# Side-chain choices for a minibinder against methionyl-tRNA formyltransferase

A protein surface built largely from loops, with lysines and arginines scattered among prolines and aromatic rings, poses a mixed chemical problem. A binder must cover the nonpolar patches while giving the polar groups it buries a substitute for the water they lose. Here the surface belongs to methionyl-tRNA formyltransferase from Bacteroidota, and the partner is a 65-residue minibinder.

Target sequence: MDAGQLRIVYMGTPDFAVEPLRRLVEGGYHVVGVVTVPDKPAGRGLKVQESAVKRYATQALPEVPLLQPVKLKDPTFVEAFRALSPDLAVVVAFRMLPEVIWAMPELGTFNLHASLLPQYRGAAPINWAVINGETETGVTTFLLNREIDCGAILMQRRLPISGTDTAGTVHDALMELGAGLVLETVDALAAGTVRPVVQPDAAESRLKPAPKIFKEDCRLVGEGKNWRDYPVRGLYDKIRGLSPYPGAWCGFRETTMKVLAAHCEAFSAGEVPQTADFDSDGRQYLRVACADGWLYVDRLQVAGKRAMETEEFLRGYRF

Starting design: MEFEVELTEEEFKDFLLYLKDILGATEEELEVLKEEFERLKKEGDEDDMSFYSRLGVLFKIKPKR

Here is the predicted structure of the unmutated complex.
């Protein structure tokens, strides 16, 4: 079947999901419906917050049905979805779908995941790949089934992670790479050339998860722990893997700070750090001695203050 | 990408500064978040509130009980 004739229903929410939709629309693919989350309620008469996918679709696809179900099993939504008669459904960064929806298209429903599946299944694959110091990540398209992120792999594309990449820079690169992969996957499904690969069991002991990230996951050094117990590279990877979002944090004096950017330097031969706490010249650097080197804070946000480069912060902060 | 944060009132004030400075939240968006945080605190609602950043990041925000 020609890829431009497939009836596609597209489902997505954040900006990561906008670029594949844009490319499908601009490429002349037949997007017959868009599904996204409901608008966030306006508190006390303030503006309603719309998803990124909705903002794009209302501008670019004004004649295409936009569905915003609260409950994905709601019979009204199920019948509206059926009425679109999808040959294929494409899901990018959306809610978990019930079987009655994902099983409906004849070519199936595929999802785009921001990892090299089976690695980094879960909610935060980009952050965890960077936190864990991976030198490579990628995007995967896979068919939905009853298990999250476990369906058969359709296609993958790899992306190197540099030593200075952040979660934000990797996210932006994967957004572009992923958008291309979605189109390639649609074309391959239409042509019948895809060879799905069954994923290994979740019991594989070498698989690294990508669970939801909570505030305490972003803490650099545990309560009661010493900076000197942590390899400097591991803390650096954690900072960049949580940058710019959600932001690594630590205790600082009588308050807290987010560490938004950093660099590290190994100790010089024979160097014995004289402090177990933050060290500064009051002018250029703010650093802390780790197990094997100095962690330099380059950008920070102390509680109650705006975000600053370290030199700017030190001009206003007395040590 | 989606992150969950459960915040005290003081942590929420710091989070608003972070949203403003790093994620580009507008003053209007910050006011909506402030009002919703106070509502969730008072009503004891199990719901959360959401912030969709211009960078495509979703935060689900809940007052700490």

Every binding outcome, like every structure, comes from a prediction of the interface rather than from measurement. Each round makes one mutation in the working design, the best binder sequence up to that point.

## The binder's helices and later strands

The first round makes L23Y in helix 1, and computed binding goes down. A branched aliphatic side chain becomes a larger ring bearing a hydroxyl. Neither the starting design nor the mutant has a reliable placement on the target, so no particular contact can be blamed.

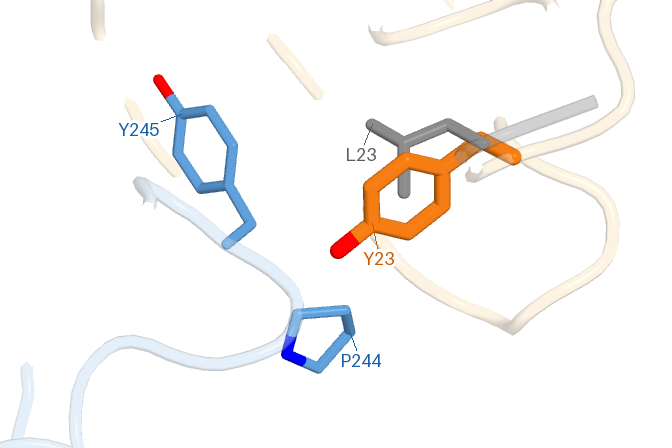
The L23Y site, with the old side chain in gray, the new one in orange and target residues P244 and Y245 in blue. The close-ups each come from a single predicted structure, whose polar contacts are dashed; the description keeps to bonds found in a majority of the models.

E36I, in helix 2, gives a poorer predicted binder than the starting design. The mutation removes a negative charge and adds a β-branched side chain, generally less suited to a helix. Either could matter, but the binding mode is uncertain before and after.

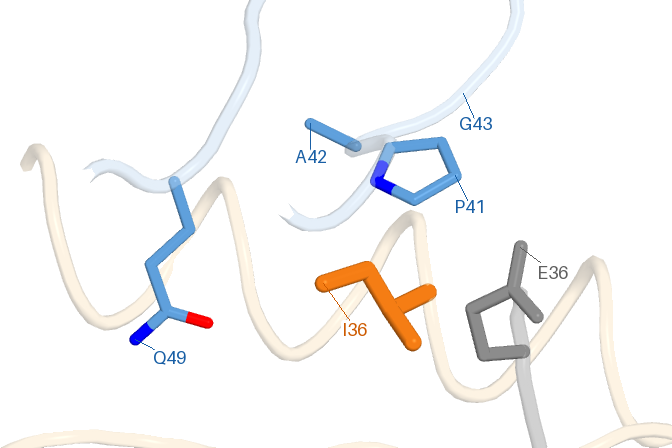
E36I, shown with target residues P41, A42 and G43.

With Y18L in helix 1, the design is expected to be a weaker binder. Leucine keeps the position hydrophobic while giving up the ring and its hydroxyl. No trustworthy complex emerges to explain the decline, and tyrosine stays.

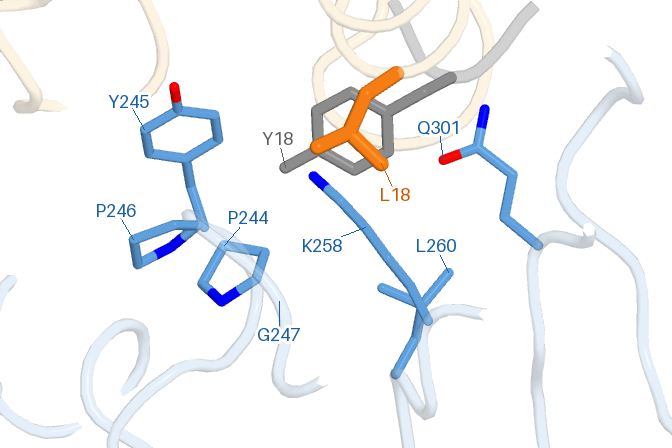
Y18L, shown with target residues including P244, Y245 and K258.

F59L, in strand 3, also lowers computed binding. Leucine offers less surface than phenylalanine and tends to favor strands less, although without a settled pose these are only possible causes.

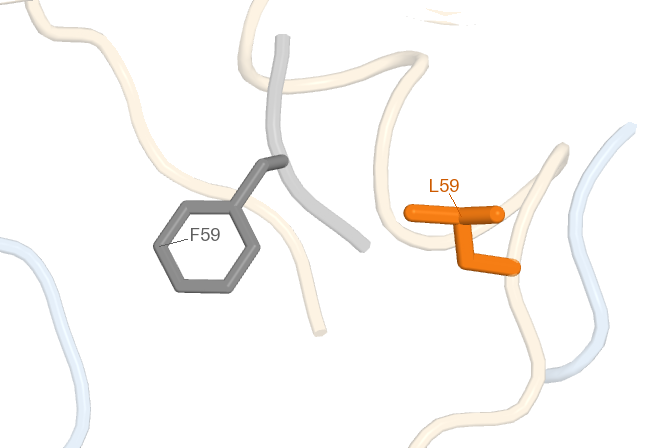
F59L, with the old binder laid onto the new pose and no target residue near enough to draw.

The next round, E11D in helix 1, yields a poorer predicted binder. The charge is preserved on a side chain one methylene shorter. Aspartate's lower helix propensity may contribute, but there are no dependable contacts to compare.

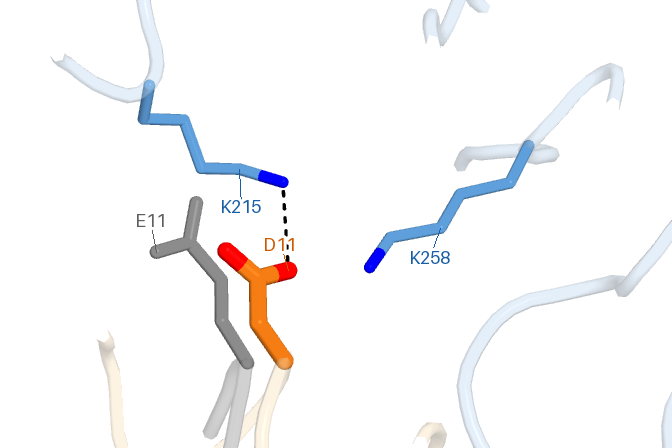
E11D, with the old binder overlaid on the new pose beside target residues K215 and K258.

Computed binding falls with S50I in strand 2. Isoleucine usually suits strands, but it puts nonpolar bulk where a small polar side chain was. The binder's position remains undetermined, and so does the reason for the loss.

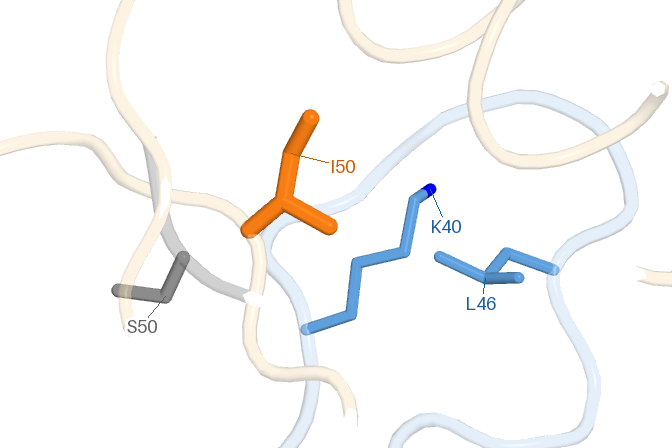
S50I, shown with target residues K40 and L46.

E35W, in helix 2, leaves computed binding about the same. Exchanging a carboxylate for a large indole is a substantial chemical change, yet it brings no defined binding mode. The starting sequence remains the working design.

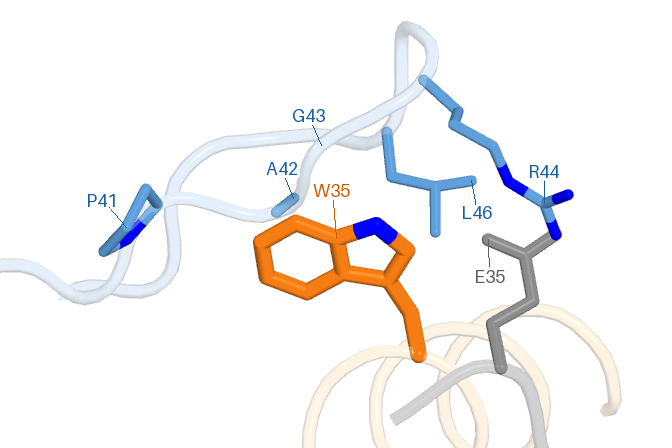
E35W, shown with target residues P41 through R44 and L46.

## The binder's first helix and first strand

Y18M, in helix 1, is expected to make a weaker binder. Methionine is more flexible than the leucine tried earlier, but it too leaves the complex unresolved. Together, the two mutations suggest that a nonpolar chain is a poor substitute for tyrosine here.

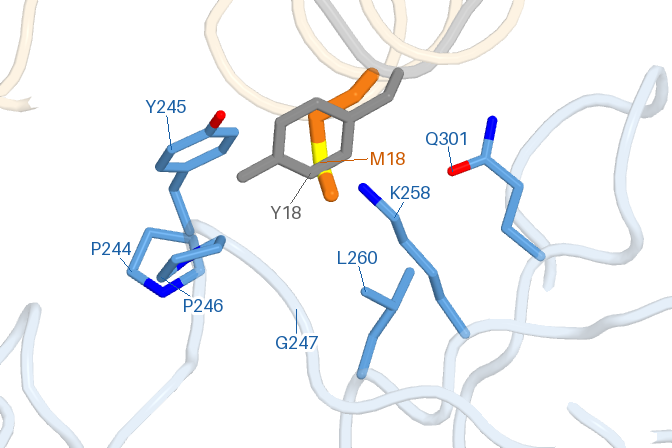
Y18M, shown with target residues including Y245, K258 and L260.

After D14L, one turn earlier in the same helix, computed binding drops. Leucine removes a charge and normally favors a helix more than aspartate does, so helix propensity alone seems a poor guide. The modelled placement is too uncertain to say more.

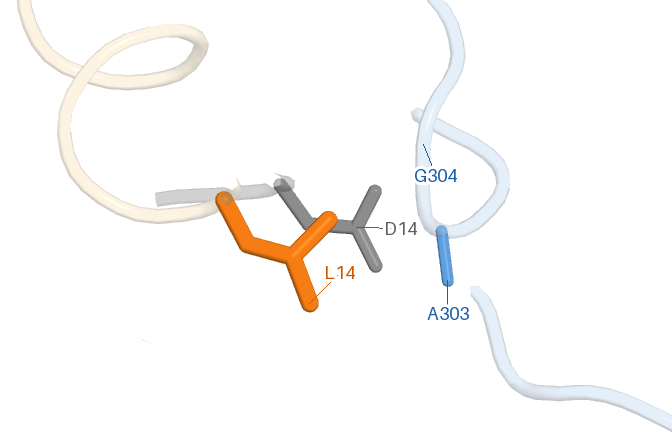
D14L, shown with target residues A303 and G304.

F3L, in strand 1, produces a poorer predicted binder. As at binder position 59, leucine fails to stand in for a strand phenylalanine, and again no credible interface shows why. The working design is unchanged.

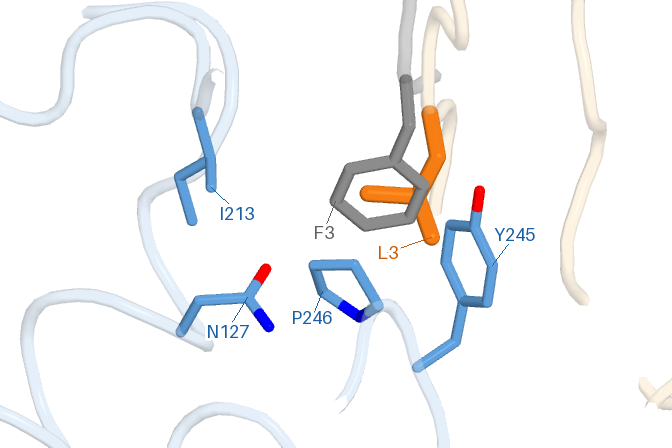
F3L, shown with target residues N127, I213, Y245 and P246.

With Y18H in helix 1, computed binding goes up sharply. Where the tyrosine design has no reliable pose, the mutant has a defined one. Binder H18 hydrogen-bonds to the backbone of target P244, rests against target Y245 and K258, and forms a hydrogen bond with K258 as well.

A neutral imidazole can donate a hydrogen bond through one nitrogen and accept through the other, which suits a site offering a proline carbonyl and a lysine. This plausibly accounts for the whole series: leucine and methionine cannot make that pair of bonds, while tyrosine holds its hydroxyl farther out on a larger ring. Y18H enters the working design.

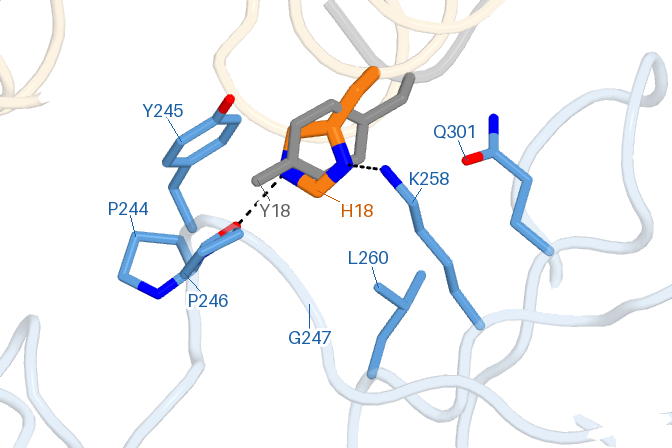
Y18H, shown with target residues including P244, Y245 and K258.

## The strand side of the interface

Y52M, in strand 2, makes a far poorer predicted binder than the working design. The tyrosine only grazes target K40, and the methionine just brushes target P14 and D15. Elsewhere, binder D21 loses a backbone hydrogen bond with target R299. The faint local contacts do not explain so large a fall; tyrosine may instead support the binder's own fold and thereby the placement of helix 1. Y52 is retained.

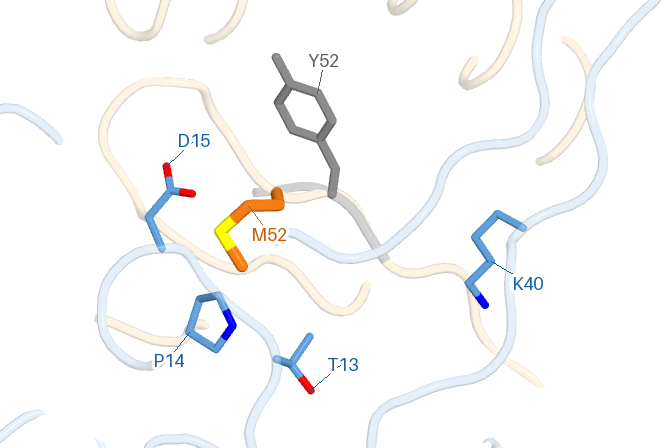
Y52M, shown with target residues T13, P14, D15 and K40.

K60Y, in strand 3, is expected to give a much stronger binder. The lysine has no persistent contact with the target, whereas the tyrosine lies against target R95. An aromatic ring can pack favorably along an arginine, which a lysine would tend to repel.

New contacts also appear at a distance: binder E4 gains a backbone hydrogen bond with target K212, binder L17 meets target Q301, and binder E35 meets target L46. The benefit may therefore include better seating of the whole binder. K60Y joins Y18H in the working design.

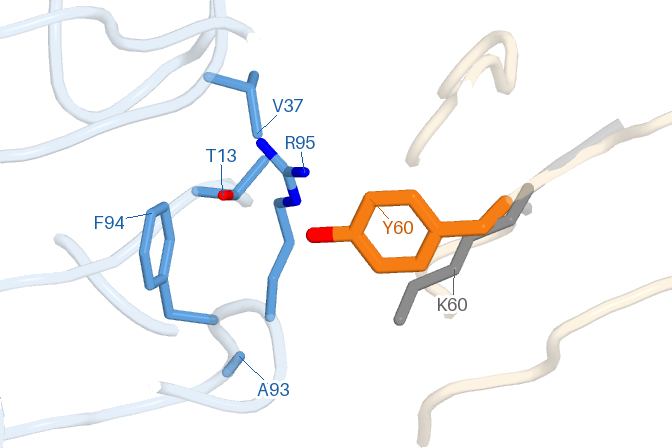
K60Y, shown with target residues including A93, F94 and R95.

E4D, in strand 1, sends computed binding steeply down. Glutamate makes both a salt bridge and a backbone hydrogen bond with target K212. Aspartate instead touches target K212 and F214 and forms a main-chain hydrogen bond with the backbone of target I213. The pose shifts, separating binder M1, E2 and L17 from target A167, A93 and Q301, respectively.

Since the charge is unchanged, reach is the likely issue: the shorter side chain may be unable to pair with the lysine while the other contacts hold. The working design keeps E4.

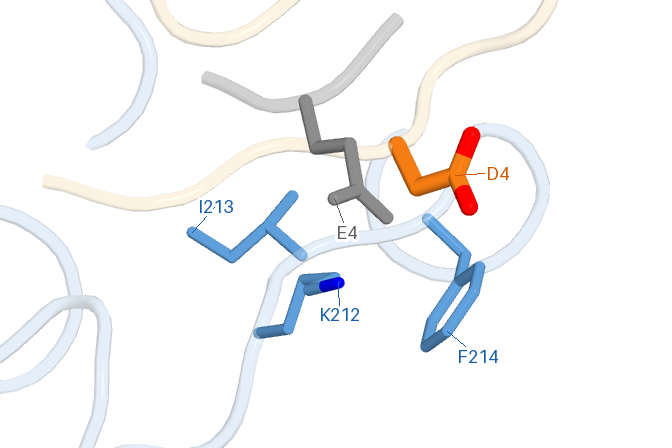
E4D, with the old binder laid onto the new pose beside target residues K212, I213 and F214.

## The whole interface

The best design is Y18H + K60Y, a far better predicted binder than the starting design, with a confidently modelled interface.

Final sequence: MEFEVELTEEEFKDFLLHLKDILGATEEELEVLKEEFERLKKEGDEDDMSFYSRLGVLFYIKPKR

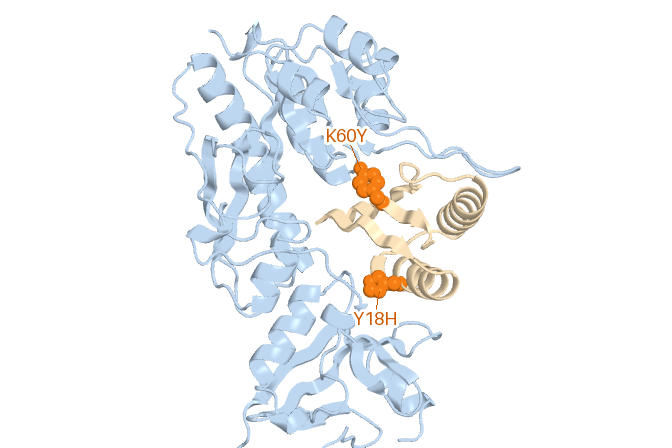
The final complex, with the target in pale blue, the binder in pale orange and the Y18H and K60Y side chains as orange spheres.

The predictions favor a binder that surrounds target P244 and Y245 with nonpolar side chains. Binder F3, F15, V57 and F59 contact the tyrosine, while M1, I22 and L23 contact the proline. Binder F51 and L58 cover another patch around target T13. Acidic residues supply polar links, with binder D21 hydrogen-bonding to target R299, Q301 and A307, and binder D45 and D47 forming salt bridges with target K71. These roles are read from the final model, and most are untested by mutation.

The clearest predicted preferences are for a compact ring that both donates and accepts hydrogen bonds at binder position 18, a tyrosine at 60 beside target R95, and an acid with glutamate's reach at 4 for target K212. Tyrosine is also favored over methionine at 52, despite its marginal contact.

The predictions argue against nonpolar chains at binder position 18, a lysine at 60 and a shortened acid at 4. They also disfavor leucine at 3, 14 or 59, aspartate at 11, tyrosine at 23 and isoleucine at 36 or 50, though these last warnings come from designs without a reliable pose and deserve less weight.